# Replacements in a minibinder against a Formosa sigma factor sensor

The binder covers a helical surface rich in lysine and arginine, with isoleucine and tyrosine side chains among the charges. This surface belongs to the target, a sensor of an ECF-type sigma factor from Formosa, possibly just one domain of it. The structures and binding effects described here come from calculation, and none has been measured.

Target sequence: MKIRYIILLFTLFTVNIFAQTKDEKIETLKIAYITEKLNLSKTEAQNFWQIYNAFEEKNDAIRDEMRARRKNTDLEALSEAEAKKLLSDMLKSNDERHQLFNKYMADLKATLPAKKIIILKKTEEEFRRKIIEEYKKRHQNDKK

Starting binder sequence: DDDDDDIEDVIEKINKSDDEAIIRQLITRLKRLLQRRLNNTDDPDDASAIKFLIEMAQSLIKNISTISIESVKDEIDAIRIIIGLL

Predicted starting complex, target first:
């Protein structure tokens, strides 16, 4: 069971990587990069990724709601009353994002040293740069 | 109006079309929106990325009659991914 179990887990991991969409491949690379750069222990990584993914999901949901509301608004036909409602909804959405970010920071502080949290922001920026440079490189090679 | 579309809206419209002339028109609009975003971008790394996206869009416009629509949409997907990283 010991070695057969390990081989089975490795096989399942490999199949997942090869069958992934571009978005899934980038997410897999992001998890590996941040986990390594922050030197997350196994326990830290389990807790961190739960918190991180929950924040990203909720933040994206608020952003998507705001975009959908904008798409459903005809600016040329917008009454003053409708404009006041829209501004109120925008302010409410900003308050929700602020509260979400404060909860996110509080949750991170409960599981990670503050130094790793500060390094996280820089690490996210580095990952973004590396992915974009990889796309630039592949775009030049794909012209062939 | 056409000017009310954002970058995500234009990309979605490109993906829903199979008409080369419509896709060319939409990519031209995408390029204009990217230029507007570049003009409003202060971060030099973000500005460099947006300049690259404008070059990709221009190359697609130039070559659209000589490559498959599927290849065009694959390049548009790369633009979507990079925009999502910014």
């Amino acid at each position: 069971m010991k070695i057969r179990y390990i081989i089975l887990l490795f096989t399942l991991f490999t199949v997942n990587i090869f069958a992934q969409t571009k978005d899934e491949k980038i997410e897999t690379l992001k998890i590996a990069y941040i986990t390594e750069k922050l030197n997350l222990s196994k326990t830290e990584a389990q807790n961190f990724w739960q918190i991180y993914n929950a924040f990203e999901e909720k933040n994206d949901a608020i952003r998507d709601e705001m975009r959908a509301r904008r798409k459903n608004t005809d600016l040329e036909a917008l009454s003053e009353a409708e404009a006041k409602k829209l501004l109120s909804d925008m302010l409410k959405s900003n308050d929700e994002r602020h509260q979400l970010f404060n909860k996110y920071m509080a949750d991170l502080k409960a599981t990670l040293p503050a130094k790793k949290i500060i390094i996280l922001k820089k690490t996210e920026e580095e990952f973004r740069r590396k992915i974009i440079e990889e796309y630039k490189k592949r775009h030049q090679n794909d012209k062939k | 109006d056409d000017d009310d579309d954002d970058i995500e809206d234009v990309i979605e419209k490109i993906n829903k079309s199979d008409d080369e002339a419509i896709i060319r028109q939409l990519i031209t609009r995408l390029k204009r929106l990217l230029q507007r975003r570049l003009n409003n971008t202060d971060d030099p790394d973000d500005a460099s990325a947006i300049k690259f996206l404008i070059e990709m869009a221009q190359s697609l416009i130039k070559n659209i009659s000589t490559i498959s629509i599927e290849s065009v949409k694959d390049e548009i997907d790369a633009i979507r991914i990079i925009i999502g990283l910014l």

The 86-residue binder meets the target with helices 1, 3 and 4. All replacements are in the binder, and each mutant is compared with the parent, the best design up to that point.

## D77E

In helix 4, D77 forms a salt bridge with target K22. What happens if this acid is lengthened?

Prediction: Affinity is computed to be lower. E77 rests against K22 without the salt bridge and lies near target D23, so the extra methylene may trade attraction for repulsion. Salt bridges from helix 1 also rearrange.

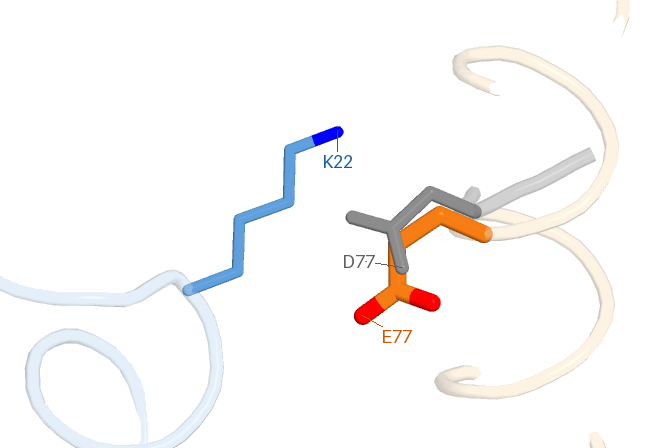
D77E beside target K22, with the old side chain gray, the new one orange and target residues blue. Here and below, any dashes link polar atoms that lie close in one sampled model; the text counts only contacts that most of the models share.

## S59E

S59 in helix 3 has no lasting contact with the target. How does glutamate fare here?

Prediction: The replacement is favored by the calculation. E59 hydrogen-bonds to target H139 and lies against target K143, forming a salt bridge. Its reach and negative charge probably engage partners that serine leaves unused, although binder E75 now sits near the target's acidic D142. This mutant becomes the parent.

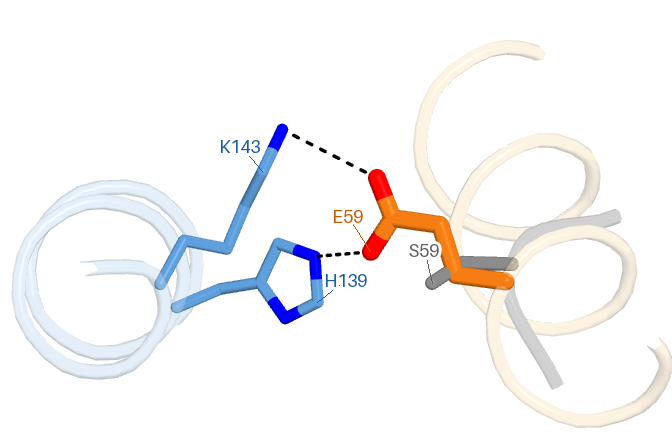
S59E with target H139 and K143.

## D74E

In the parent, D74 of helix 4 only grazes target K22. Does a longer acid make a difference?

Prediction: D74E is predicted to be tolerated, with little change. E74 makes a salt bridge to K22, which may add little because binder D77 already pairs with that lysine. The parent stays.

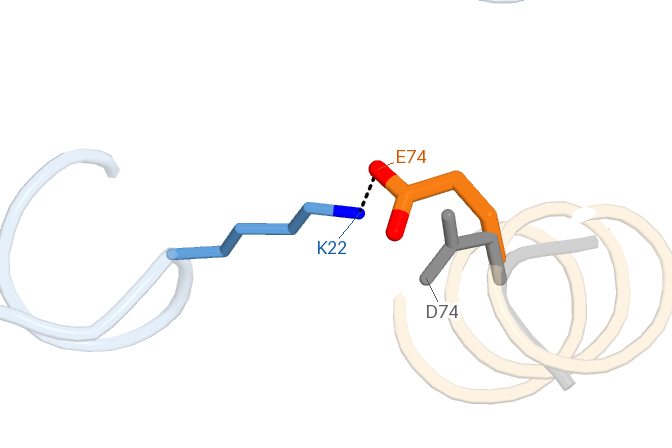
D74E with target K22.

## E12D

E12 in helix 1 has no persistent target contact in this parent. What does shortening it do?

Prediction: Computed affinity is about the same. D12 also stays clear of the target and keeps the charge, so presumably little is at stake. The replacement is not kept.

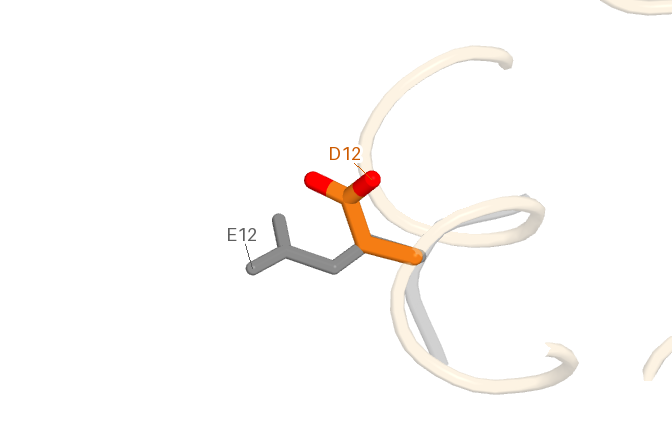
E12D, with no target residue close enough to be drawn.

## D4Q+E12D+T28I

D4 and E12 in helix 1 and T28 in helix 2 all lack steady target contacts. What follows from replacing them together?

Prediction: The calculation disfavors this mutant. Q4 brushes target R63, D12 pairs with target R67, and I28 stays off the interface. Binder D6 loses its bridge to R67 while D5 gains one to target R70. Since E12D alone is neutral, the other replacements or the combination seem responsible, but the contacts do not show how.

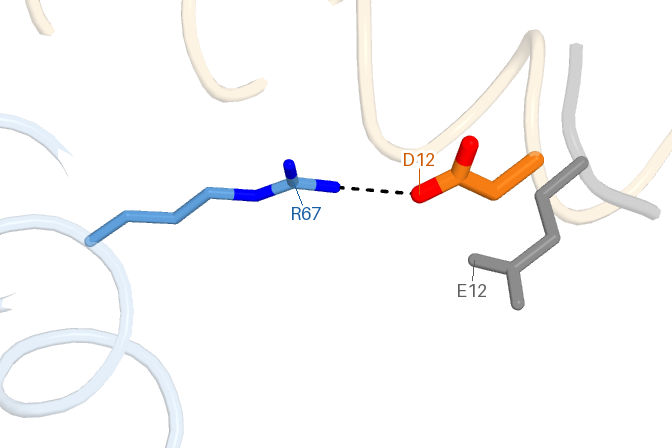
E12D with target R67.

## A21E+E59S+D74E

A21 in helix 2 is away from the target, E59 engages target H139 and K143, and D74 grazes target K22. How does this set of replacements compare?

Prediction: Predicted affinity is lower. E21 makes no contact, E74 bridges to K22, and S59 only skims K143. Losing the E59 interactions is the likeliest cause, given the earlier gain from S59E, though A21E and shifts along helix 1 may contribute.

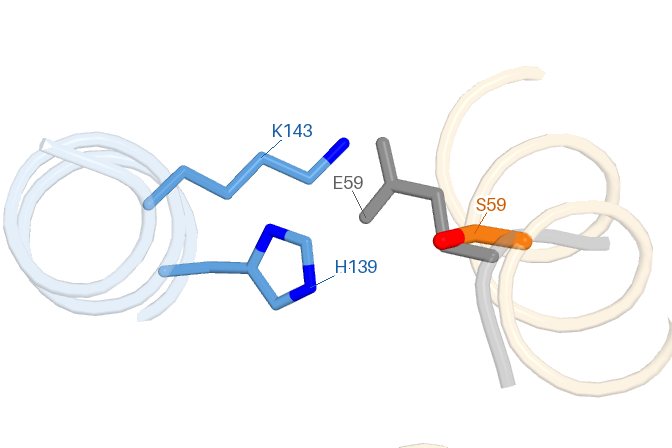
E59S with target H139 and K143.

## A21S

What if A21, off the interface in helix 2, gains a hydroxyl group?

Prediction: Serine is predicted to be tolerated, without a clear gain or loss. S21 likewise makes no steady target contact, which probably explains the indifference. The parent keeps alanine.

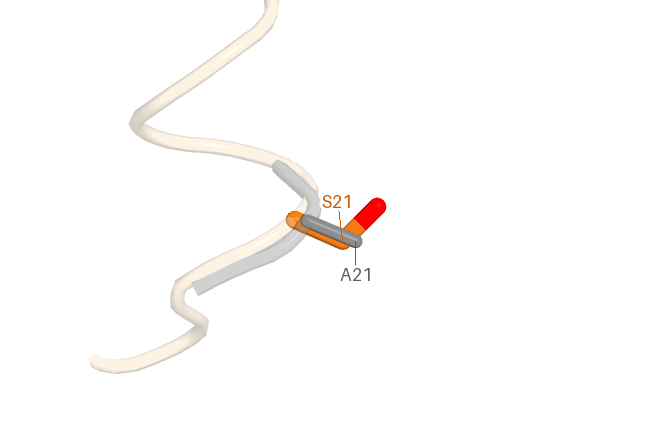
A21S, with no target residue near enough to show.

## S48W

S48 in helix 3 hydrogen-bonds to target K136. What is the effect of a large aromatic side chain here?

Prediction: The replacement is predicted to be damaging. W48 lies against target R129, I132, E133 and K136, but the hydrogen bond is gone. Broader contact apparently does not make up for a small, well-placed polar group.

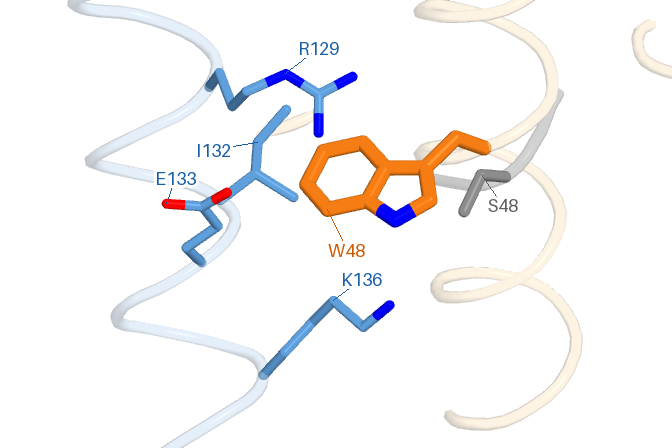
S48W with target R129, I132, E133 and K136.

## L86D

L86, the last residue, lies just beyond helix 4 and lightly touches target R128 and I132. How does aspartate do in its place?

Prediction: It is strongly disfavored by the calculation, which finds no reliable bound arrangement. With no new contacts to inspect, one possibility is that leucine supports the end of the helix beside the nonpolar interface in a way a charged residue cannot.

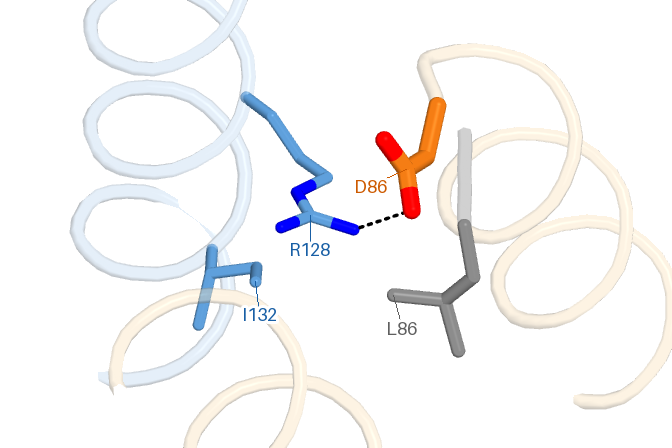
L86D with target R128 and I132.

## R80H

R80 in helix 4 forms a salt bridge with target D23. What does histidine do here?

Prediction: Modelled affinity is much lower. H80 has no steady target contact, and helix 1 changes its hold on target R67. Shorter and mostly uncharged, histidine probably cannot pair with D23 as arginine does.

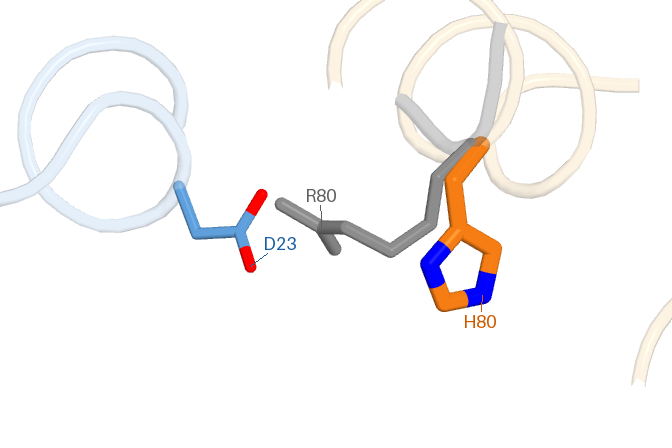
R80H with target D23.

## L86R

What if the terminal L86, in light contact with target R128 and I132, takes a positive charge?

Prediction: L86R is predicted to be damaging, though less so than L86D. R86 comes near target R63, a likely repulsion, while binder E55 gains a bridge to target K143. With both charges disfavored, the nonpolar character of leucine appears to matter.

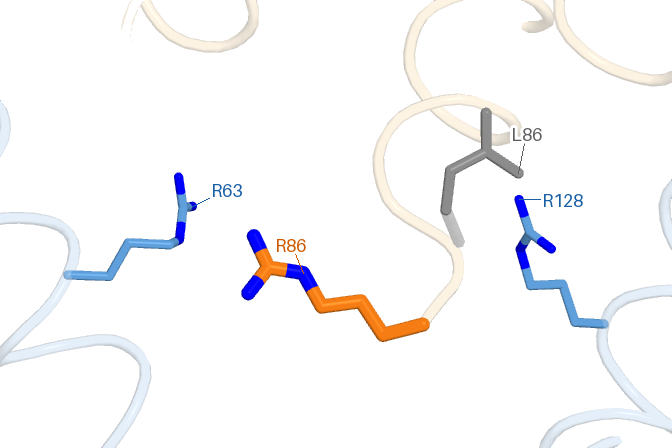
L86R with target R63 and R128, the old binder laid onto the new pose.

## E59P+R80L+L86Q

E59 engages target H139 and K143, R80 pairs with target D23, and L86 brushes target R128 and I132. What comes of changing all three?

Prediction: The calculation strongly disfavors the mutant and yields no trustworthy complex. The charges at 59 and 80 are removed, proline may distort helix 3, and the terminal side chain turns polar. Their separate shares are unknown.

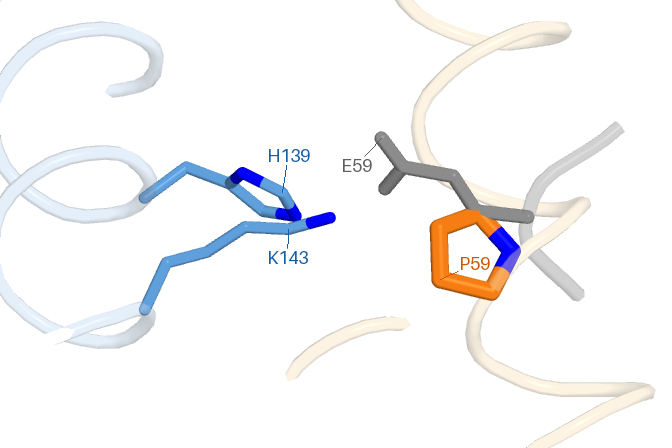
E59P with target H139 and K143.

## S48M

How does flexible methionine compare with S48, the helix 3 residue that hydrogen-bonds to target K136?

Prediction: Computed affinity is lower. M48 makes only glancing contact with K136, and the helix 1 contacts with target R67 shift. As with tryptophan, loss of the serine hydrogen bond is a plausible cause.

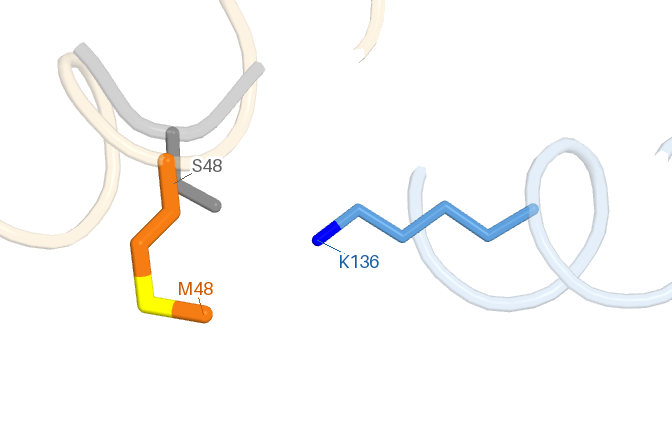
S48M with target K136.

## D2L+E8L+A78K

In helix 1, D2 has no steady contact, while E8 lies against target R67 and forms a salt bridge with it. In helix 4, A78 rests on target Y135. What do two leucines and a lysine bring?

Prediction: The combination is predicted to be advantageous and becomes the parent. L2 packs against target R70, L8 only grazes R67, and K78 lies along target K22 and Y135. Binder D5 and E12 gain bridges to target R70 and K71, while D6 loses its bridge to R67 and D9 its bridge to K71. Added packing by the hydrocarbon parts of L2 and K78 may help, but no replacement can be credited individually.

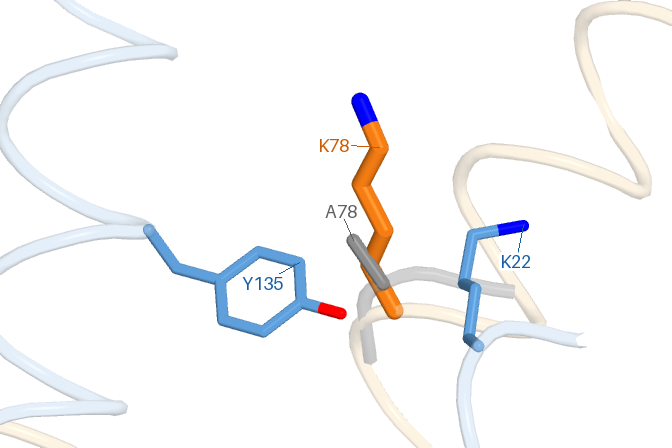
A78K with target K22 and Y135.

## D9Y+S48E+I81M

D9 in helix 1 pairs with target R67 and touches target K71, and S48 hydrogen-bonds to target K136. I81 in helix 4 sits against target K22, I26 and Y135. How does this mutant fare?

Prediction: Its predicted affinity is far lower. Y9 touches K71 but lacks the salt bridge, E48 has no steady contact, and M81 keeps the same neighbors. Binder E12 also loses its bridge to K71. The lost polar contacts may explain the drop, although a poorer methionine fit cannot be excluded.

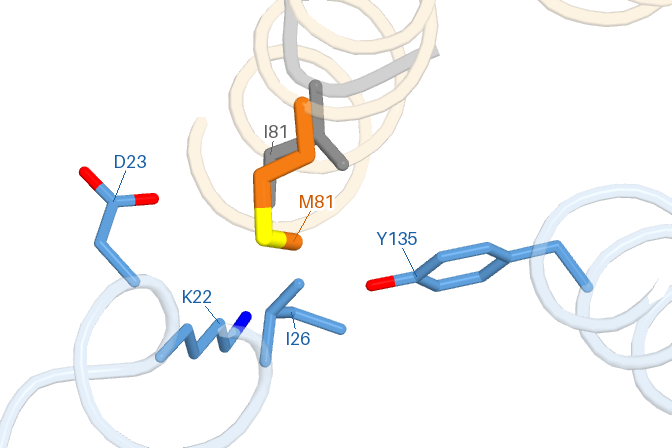
I81M with target K22, D23, I26 and Y135.

## D5E+L8F+F52G

In helix 1, D5 touches target R67 and pairs with target R70, while L8 grazes R67. F52 in helix 3 lies across target Y135, K136 and H139. What is the effect of these size changes?

Prediction: They are predicted to be severely damaging, and no dependable binding pose emerges. Glycine removes a broad aromatic contact and tends to destabilize helices, making F52G a reasonable suspect, but it is not tested alone.

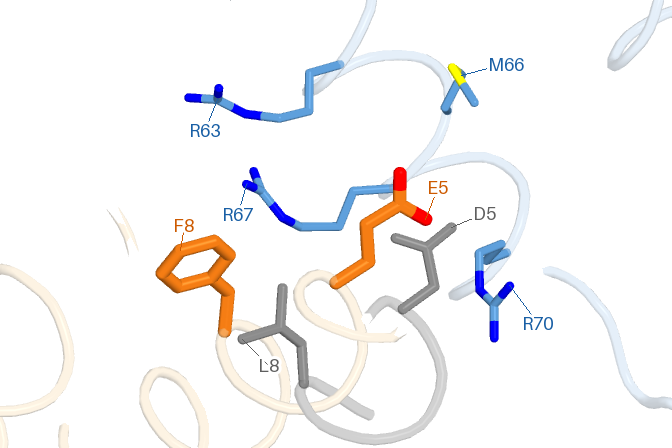
D5E and L8F with target R63, M66, R67 and R70.

## D46R+F52A+K78H

In helix 3, D46 pairs with target R128 and F52 covers target Y135, K136 and H139. K78 in helix 4 lies along target K22 and Y135. What happens when all are replaced?

Prediction: The mutant is heavily disfavored by the calculation. R46 puts a positive charge beside R128, A52 reaches only K136, and binder E59 loses its hydrogen bond to H139. H78 keeps the lysine's neighbors and adds a hydrogen bond to target R138. Repulsion and lost aromatic packing probably outweigh that addition.

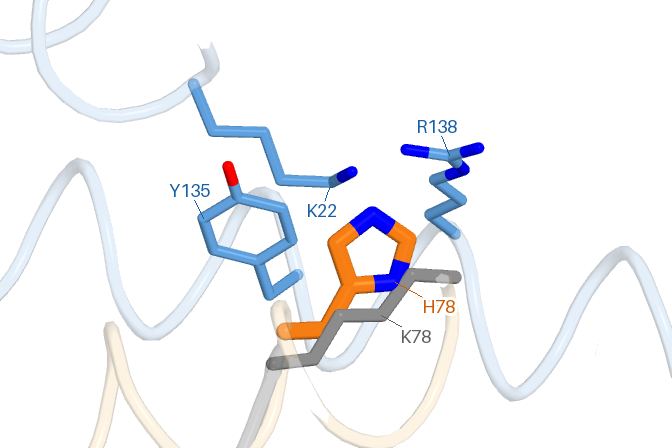
K78H with target K22, Y135 and R138.

## D9E+D45N+R80K

D9 pairs with target R67 and touches target K71, D45 in helix 3 pairs with target R129, and R80 pairs with target D23. How do chemically similar residues perform?

Prediction: Affinity is modelled as much lower. E9 and K80 have no steady contacts, and neutral N45 touches R129 without a salt bridge. Binder E12 and D74 also lose their bridges. Side-chain length and shape seem to matter along with charge, though the individual effects are unresolved.

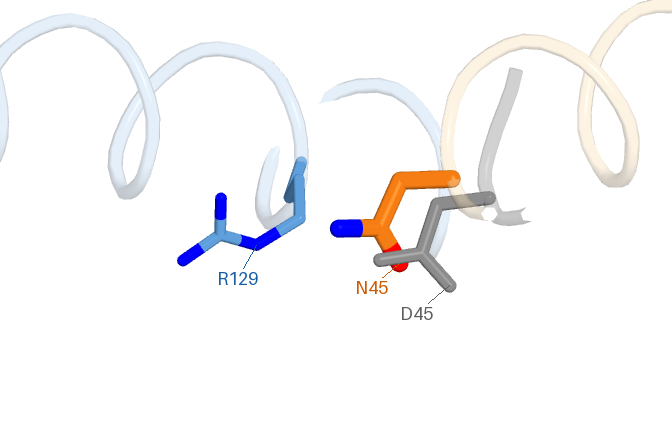
D45N with target R129.

## L8I+D46E+E75L

L8 grazes target R67, D46 pairs with target R128, and E75 in helix 4 just reaches target H139. What does this combination do?

Prediction: It is predicted to be damaging, so the parent stays. I8 packs against R67 and L75 remains marginal, but E46 no longer engages R128, and binder L85 loses contact with target I132. The longer acid may be poorly placed, although the other replacements could share the cost.

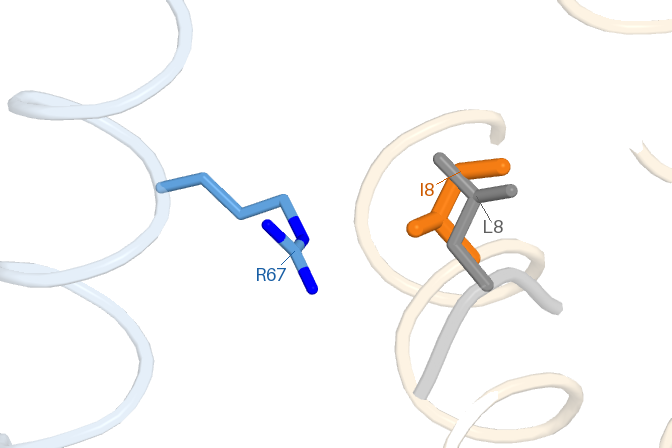
L8I with target R67.

## What the target wants from a binder

The best design is D2L+E8L+S59E+A78K. Its predicted affinity is far higher than that of the starting binder, and its interface is modelled with confidence.

Final binder sequence: DLDDDDILDVIEKINKSDDEAIIRQLITRLKRLLQRRLNNTDDPDDASAIKFLIEMAQELIKNISTISIESVKDEIDKIRIIIGLL

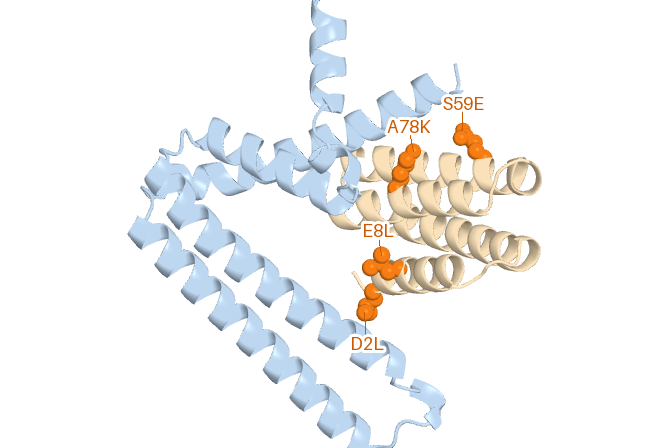
The whole final complex, with the target pale blue, the binder pale orange and side chains that differ from the start as orange spheres.

The predictions favor a nonpolar center ringed by matched charges. Binder A49, F52, I81, I82 and L85 cover the patch formed by target I26, I131, I132 and Y135. K78 and L2 add packing, though their support comes only from a combined mutant.

Around that center, the calculation favors acids facing the target's basic residues. Binder D5, D9 and E12 meet R67, R70 and K71, while D45 and D46 meet R129 and R128, and D74 and D77 meet K22. Single replacements support glutamate at 59 for target H139 and K143, aspartate at 77, arginine at 80 for target D23, serine at 48 for target K136, and leucine at 86. Positions 12, 21 and 74 accept the conservative changes tested singly.

The predictions argue against bulk at 48, charge at 86, and lengthening D77 or giving up R80. Less directly, through combined mutants, they also disfavor shrinking F52 and altering the aspartates at 9, 45 and 46.